The target was a lipocalin-like domain-containing protein from Polyangium.

Target sequence: MKIRLGLLALGTALLAACGGTSVDDIEDQAPQGTVAGASWTMKSAVVTDDGDRFSVSLYPIEVMACDSFAQSDTQILFSAPKTAGEYPLKLELTDLNGSQTITFVTGPGQNVISSEGILNVESVSADKVTIGLLAEADNNSINGRFTTSICKTMN

Starting minibinder: MRYRVNIYLYEKDKDEPIKVPFAVEIEAEGIDELLKEISRNFLLDIIEQAKELGYERVALEIERVQ

Predicted starting complex, target first:
């Protein structure tokens, strides 16, 4: 077999294409990975309509629906756009539409902010949202998708 | 407590800022710890980016979400 022909050219092009994170890398599973050095799986989510964006908390425990005072040693926090779309994680002022982060709360008052991965707002209705996410930072990781109700801010 | 840090950029000789269209979410026990987390995680990077892009000032707005 001739090595120099198809393998080198195709391999180089494919490696260059693998440089970024894609929505296709989000697995069809409950968001799960590693947080604070331990296996972590989302058991519940709280999504609150915060005017301009959604405020999102992911928990490894069951919490009451729309519990704005839920407590957990670990959780995942982010704000999300209300417009369906793909939002690569980054903290860059040059792209006012694409700046997005996800925060791993690894313990009380301990944050690891991820700017590597992607957030996918799959769909938004009046009362539900479907979100996918893939993020990594400092041996923390999360991958998966979920659908949940949208909570209103309490007065 | 959960805090949202919003970022505003000021162009030279303009009164109205540009709001960065996202916020950073942070868990902290209070304002003192929040300021430490902001400084440790992203403050210098944001200031350097703003200077490189020619903005005159950066302002942070802190909201308590929970």
């Amino acid at each position: 077999m001739k090595i120099r022909l198809g393998l080198l050219a195709l391999g180089t092009a494919l490696l260059a294409a693998c440089g970024g994170t894609s929505v296709d890398d989000i697995e069809d599973q409950a968001p799960q990975g590693t947080v604070a050095g331990a296996s972590w799986t989302m058991k519940s989510a709280v999504v609150t309509d915060d005017g301009d964006r959604f405020s999102v908390s992911l928990y490894p425990i069951e919490v009451m629906a729309c519990d704005s005072f839920a407590q957990s040693d670990t959780q995942i926090l982010f704000s999300a756009p209300k417009t369906a779309g793909e939002y690569p994680l980054k903290l860059e002022l040059t792209d006012l539409n694409g700046s997005q982060t996800i925060t791993f709360v690894t313990g009380p008052g301990q944050n690891v902010i991820s700017s590597e991965g992607i957030l996918n707002v799959e769909s938004v209705s009046a009362d539900k949202v479907t979100i996918g996410l893939l993020a990594e930072a400092d041996n923390n990781s999360i991958n998966g998708r979920f659908t949940t109700s949208i909570c209103k801010t309490m007065n | 407590m959960r805090y949202r840090v919003n970022i505003y950029l000021y162009e030279k000789d303009k009164d109205e800022p540009i709001k960065v269209p996202f916020a950073v979410e942070i868990e902290a026990e209070g304002i003192d710890e929040l300021l430490k987390e902001i400084s440790r995680n992203f403050l210098l990077d944001i200031i350097e980016q703003a200077k490189e892009l020619g903005y005159e000032r950066v302002a942070l707005e802190i909201e308590r979400v929970q």

Every structure and outcome here came from a computed picture of the interface, and none was measured at the bench.

Round 1 tested F22D, and predicted binding improved. In the binder loop leading into strand 2, phenylalanine had rested against target L91, S99 and Q100. Aspartate gave up L91 but formed a salt bridge with target R53 and hydrogen bonds to the side chain and backbone of target T101. The backbone of binder A23 also gained a bond to target S79. This polar patch probably suited a small carboxylate better than an aromatic ring. F22D became the baseline.

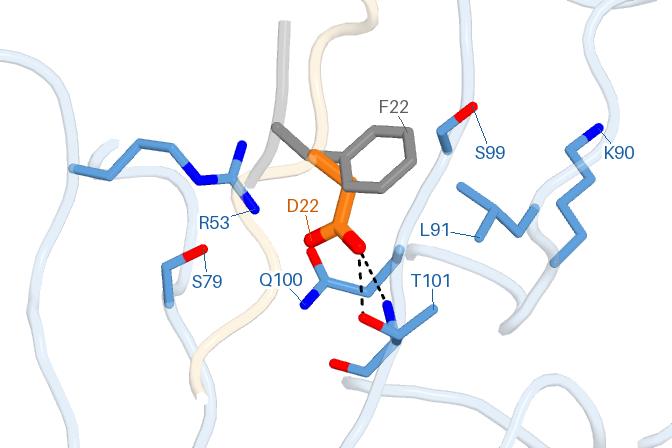
F22D near target R53, S99, Q100 and T101, with the old side chain in gray, the new one in orange and target residues in blue. Here and below, any dashes link polar atoms that lie close in one sampled model; only those that persist from model to model count as bonds in the text.

In round 2, N6R/E27N/E33N/F42I was predicted to stabilize the complex. On binder strand 1, R6 made a salt bridge to target D52 where asparagine had lacked a steady partner, and binder K19 joined it. N27 on strand 2 kept its contacts with target V105 and N111, and both it and N33 on helix 1 gained hydrogen bonds to the backbone of target G109. The smaller I42 retained target I113 but left L91. The added polar pairings plausibly helped, although no single mutation could be credited. All four were carried forward.

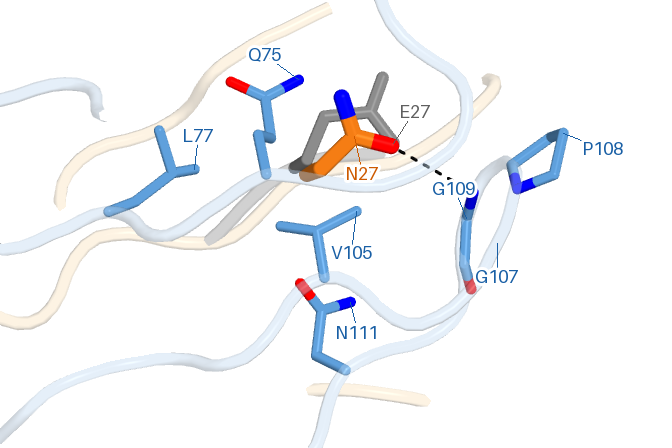
E27N beside target V105, G109 and N111.

Round 3 introduced R4H/I46L/Q49V, and computed binding went down sharply. On strand 1, H4 offered target D50 only a hydrogen bond in place of a salt bridge. On the helix, L46 lost target L91, while V49 still touched target L93 but could not reproduce glutamine's hydrogen bonds to the L91 and L93 backbone. Weakening both sites likely contributed, and the baseline stood.

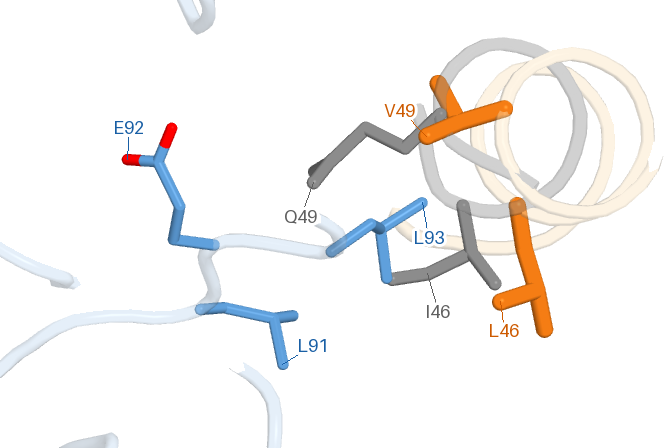
Q49V and I46L against target L91, E92 and L93.

With L9W/D22S/I26T/I46M in round 4, predicted binding was greatly reduced. In the baseline, binder L9 and I46 had met target L93, I26 had lain against target N111 and I113, and D22 had paired with target R53. The variant could not be placed reliably on the target, so its contacts offered no explanation. It was dropped.

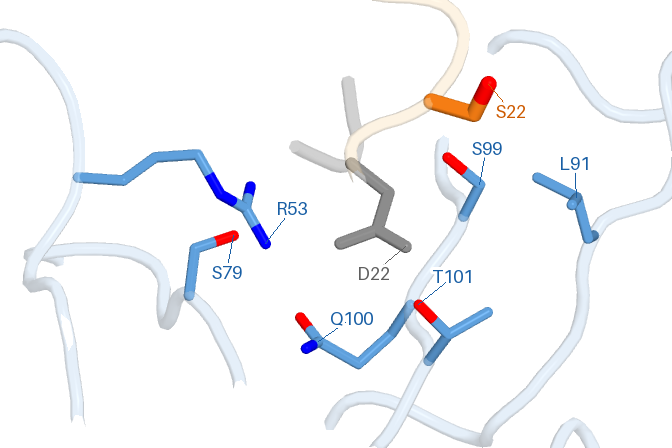
D22S near target R53, S99 and T101, with the variant superimposed on the baseline pose.

The round 5 variant, L9F/D22P/E29D, was predicted to bind much worse. F9 met target L93 as leucine had, but P22 kept only a contact with target S99, and the shorter loop residue D29 no longer reached target P108. The salt bridges to target D52 also disappeared. Proline's side chain can form neither salt bridges nor hydrogen bonds, which may explain part of the loss. The baseline was retained.

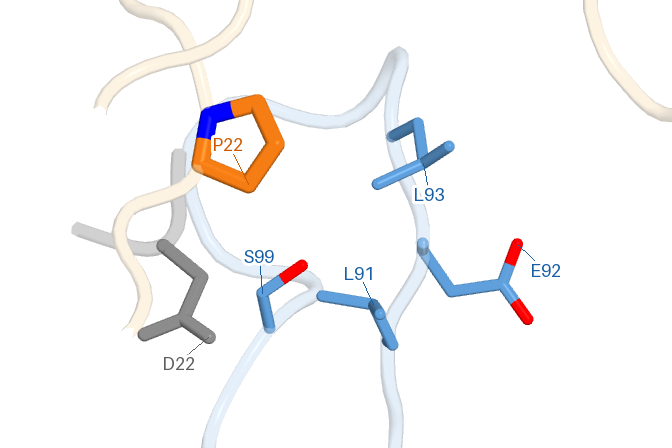
D22P near target L91, L93 and S99, with the old binder overlaid on the new pose.

Round 6 made the helix mutations E37N/I46M/A50M, which were predicted to destabilize the complex strongly. N37 still hydrogen-bonded to target N111, but M46 lost target L91, and M50 only grazed target L93, as alanine had. Binder R40 lost its bond to the backbone of target N111. Two long methionines may have disturbed how the helix sat, though these modest contact changes hardly explained so large a drop. None was kept.

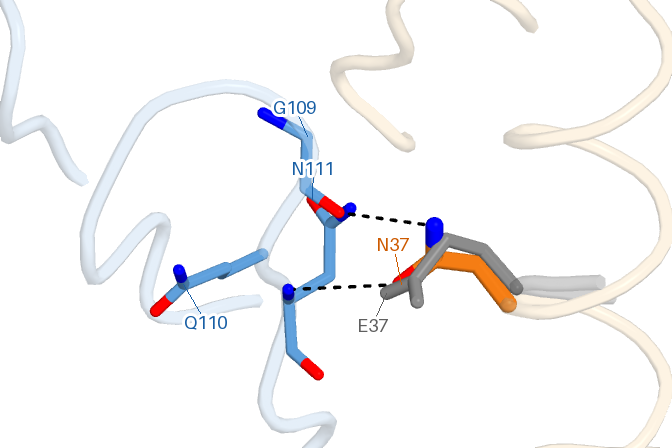
E37N alongside target G109, Q110 and N111.

For V20I/P21A/D22A/R40E in round 7, computed binding went down. I20 stayed marginal to the interface, while A21 and A22 lost the loop's backbone hydrogen bond and salt bridge to target R53, along with the bonds to target T101. On the helix, E40 lost arginine's bond to the backbone of target N111, consistent with a carboxylate being unable to act as a donor. The baseline stayed.

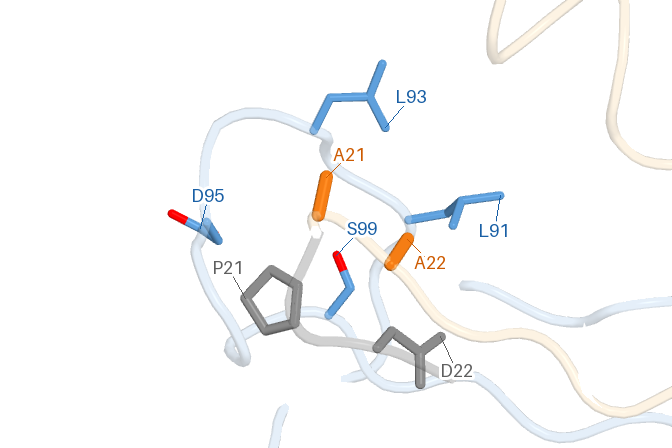
D22A and P21A near target L91, L93 and S99, with the old binder superimposed on the new pose.

Round 8 combined D22S/E25F/N33Q/I42F, and predicted binding was reduced. S22 held only a hydrogen bond to the backbone of target S99. On strand 2, F25 lay against target L77, F78 and S79 but lacked glutamate's bond to target S55. Q33 stopped hydrogen-bonding to target G109, and F42 traded target I113 for L91. The aromatic packing apparently did not make up for the lost polar contacts, and the set was discarded.

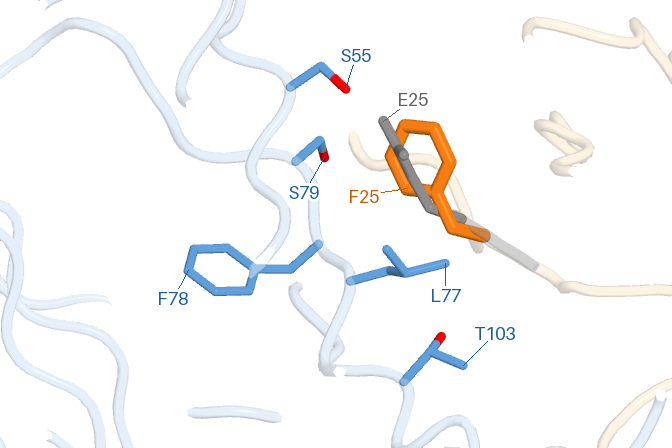
E25F among target S55, L77, F78, S79 and T103.

In round 9, D22A/A28P/R40E/L53T lowered computed binding steeply. A22 lost target R53 and T101, and E40 again had no steady partner. Binder T53 kept target T94 but not L93, while P28 on strand 2 remained at the fringe of the interface. Proline lacks a backbone NH and could also have distorted that strand, but these effects could not be separated. The baseline was unchanged.

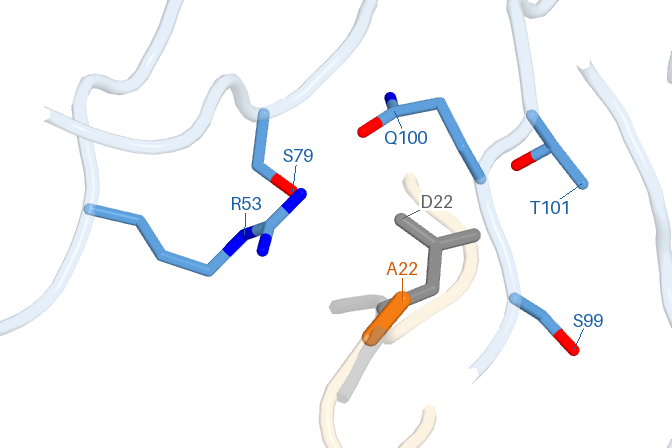
D22A beside target R53, S79, S99 and T101.

Round 10 tried P21S/A23S/N27D/Q49E, a variant predicted to bind far worse. S23 gained hydrogen bonds to target T101 and D27 preserved asparagine's contacts, but S21 lost the backbone bond to target R53. E49 lost its bonds to the backbone of target L91 and L93, possibly for want of glutamine's amide donor. The salt bridges to target D52 vanished too, suggesting a shift around the binder loop. Nothing was carried forward.

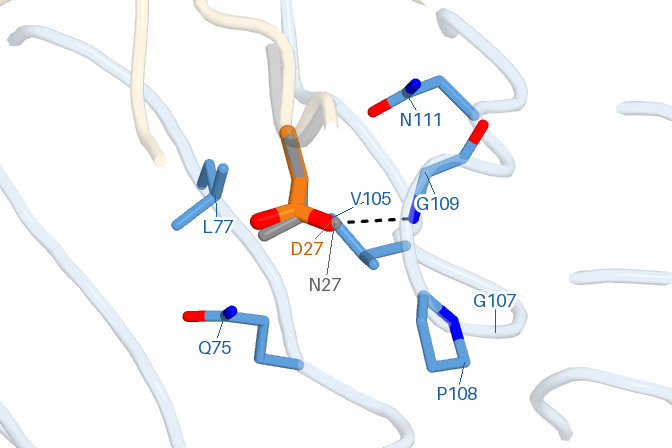
N27D near target V105, G109 and N111.

A23Y/N27S/V65E, in round 11, was predicted to destabilize the complex markedly. Y23 reached from the loop to target D50 and R53, S27 lost the bond to target G109, and E65 on strand 3 stayed peripheral. Binder R6 parted from target D52, and P21 lost its backbone bond to target R53. The bulky tyrosine may have made its contacts at the expense of existing ones. The baseline held.

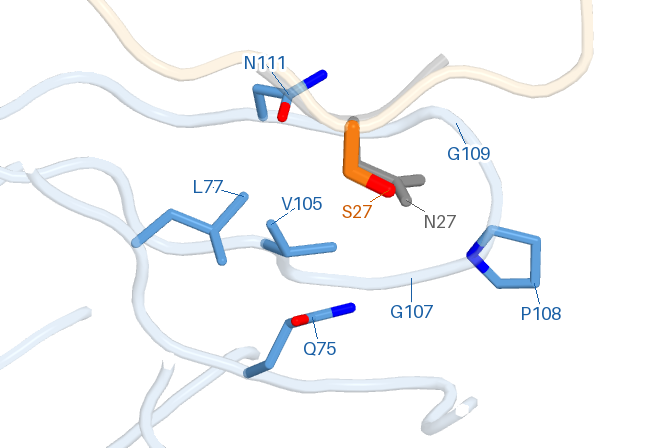
N27S with target Q75, V105, G109 and N111.

Round 12 brought L9G/L53V/Q66S, and predicted binding fell. Both binder leucines had touched target L93, and neither G9 nor V53 did so steadily. At the binder's C-terminus, S66 contacted target F69 instead of S68. Although binder V20 moved against target L93, thinner hydrophobic cover there and the loss of the salt bridges to target D52 were plausible costs. The variant was set aside.

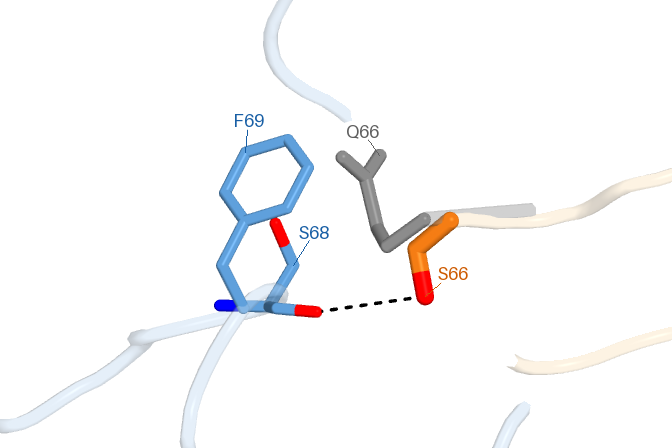
Q66S next to target S68 and F69.

After D22Q/E37L/N41D/L53T in round 13, computed binding dropped substantially. The replaced binder residues had supplied the salt bridge to target R53, hydrogen bonds to target N111, and packing against target I113, L93 and T94. No dependable pose emerged to show which of these survived, and the baseline remained.

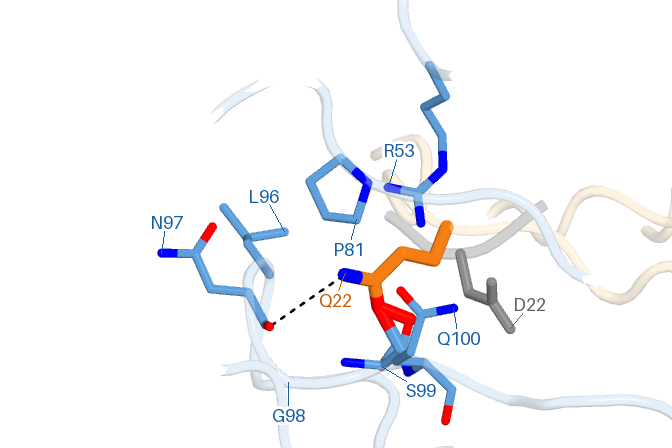
D22Q with target R53, L96, S99 and Q100.

Round 14 tested Q66E alone, which was predicted to bind worse. Glutamine at the end of strand 3 had rested on target S68, whereas glutamate only brushed it. Further away, binder V24 and I26 lost packing against target I113 and N111, respectively, though binder R2 and R4 gained hydrogen bonds. The added negative charge may have shifted the pose, but the contacts gave no clear cause. Q66 was retained.

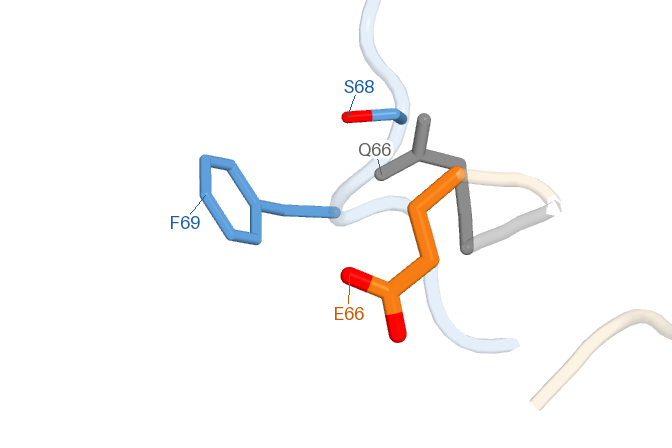
Q66E beside target S68 and F69.

In round 15, R2L/V20Y/N41G greatly reduced predicted binding. Where valine had scarcely made contact, Y20 lay across target L91, E92, L93, L96 and S99. However, L2 lost arginine's hydrogen bond to target S57, G41 lost target I113, and binder I46 came away from target L91 and L93. Tyrosine may have displaced the helix from that target loop, and glycine tends to weaken helices. The mutations were not adopted.

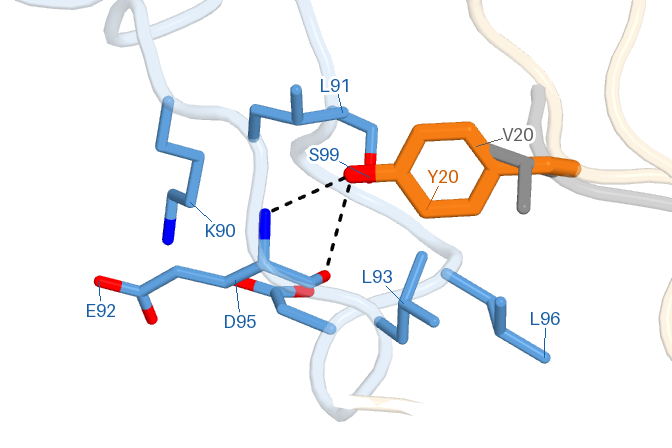
V20Y among target L91, E92, L93, L96 and S99.

Round 16 introduced V24I/E29N/R40K, and computed binding went up. K40 preserved the hydrogen bond to the backbone of target N111. On strand 2, I24 exchanged valine's packing against target I113 for glancing contacts with target L91, T101, T103 and I113, while N29 eased away from target P108. Elsewhere, binder E37 gained packing against target Q110 and N41 a bond to the backbone of target I113. The mutated residues' own contacts did not explain the gain, but the helix may have settled more snugly. This became the baseline.

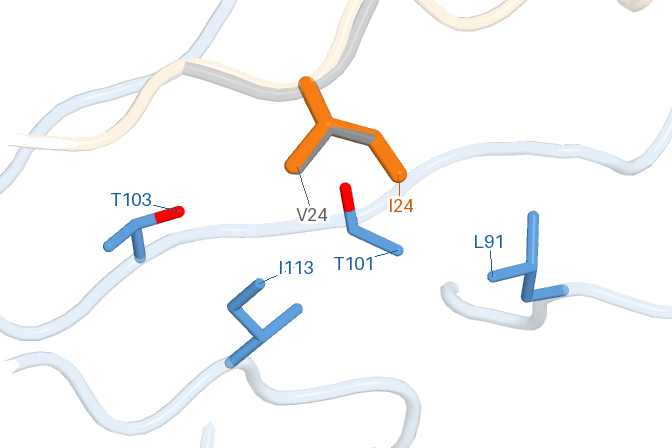
V24I near target L91, T101, T103 and I113.

With I46V in round 17, predicted binding was essentially unchanged. The shorter helix side chain only skimmed target L91 and L93, where isoleucine had packed against both. Small gains and losses elsewhere may have balanced out, and the site seemed to tolerate one carbon fewer. The baseline kept I46.

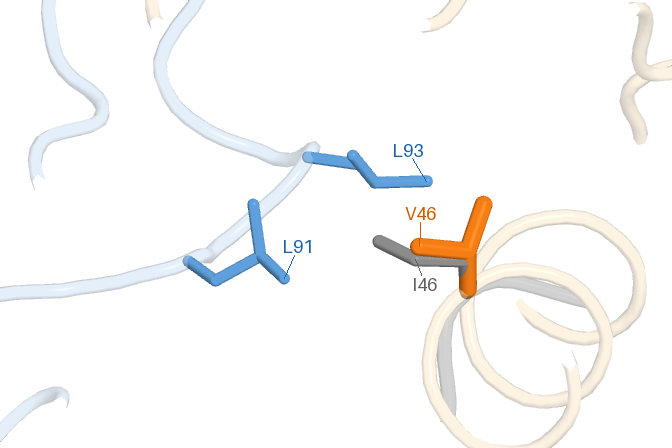
I46V facing target L91 and L93.

Round 18 tested R4Y/E25Y/E37H, which was predicted to destabilize the complex severely. Y4 lost the salt bridge to target D50, although Y25 now hydrogen-bonded to that residue. H37 stayed in contact with target Q110 and N111, but binder K40 lost its bond to N111. As in round 3, a hydrogen bond to target D50 may have been a poor substitute for a charge pair. The set was rejected.

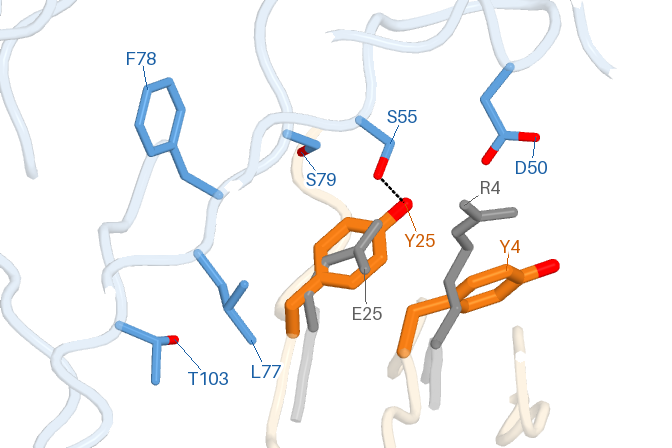
E25Y and R4Y with target D50, S55, L77 and F78.

The best design was the round 16 baseline, carrying N6R/F22D/V24I/E27N/E29N/E33N/R40K/F42I. It was predicted to bind far better than the start, with a confidently modelled interface.

Final sequence: MRYRVRIYLYEKDKDEPIKVPDAIEINANGIDNLLKEISKNILLDIIEQAKELGYERVALEIERVQ

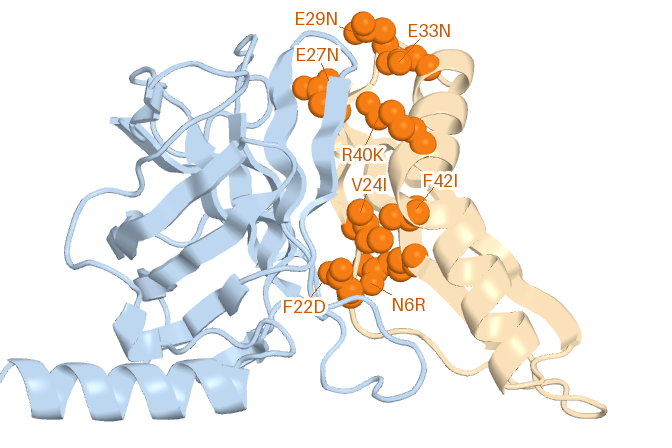
The whole final complex, with the target in pale blue, the binder in pale orange and side chains that differ from the start as orange spheres.

Overall, the predictions favored a binder that matched the target's charges: R4 opposite target D50, R6 and K19 opposite target D52, and D22 opposite target R53, where it also bonded to T101. Aspartate at binder position 22 had the clearest support, since it improved predicted binding on its own and every later variant replacing it fared worse, albeit alongside other mutations.

The favored interface also used backbone hydrogen bonds from binder positions 21, 23, 25 and 27 to target R53, S79, T103 and N111. Polar side chains reinforced it, with binder R2 and E25 meeting target S55, and N33, E37, K40 and N41 following the target from G109 to I113. Aliphatic binder residues covered the hydrophobic patches: I26 at target I113, and L9, I42, I46 and L53 around target L91 and L93, whose backbone was held by binder Q49. Valine was tolerated at position 46.

On the binder, the predictions argued directly against glutamate in place of Q66. More tentatively, because those mutations came in groups, they argued against removing R2 or R4, placing an acid at 40 or 49, shortening L9 or L53, and adding aromatic bulk at 20, 23 or 25, where extra contacts came with the loss of existing ones.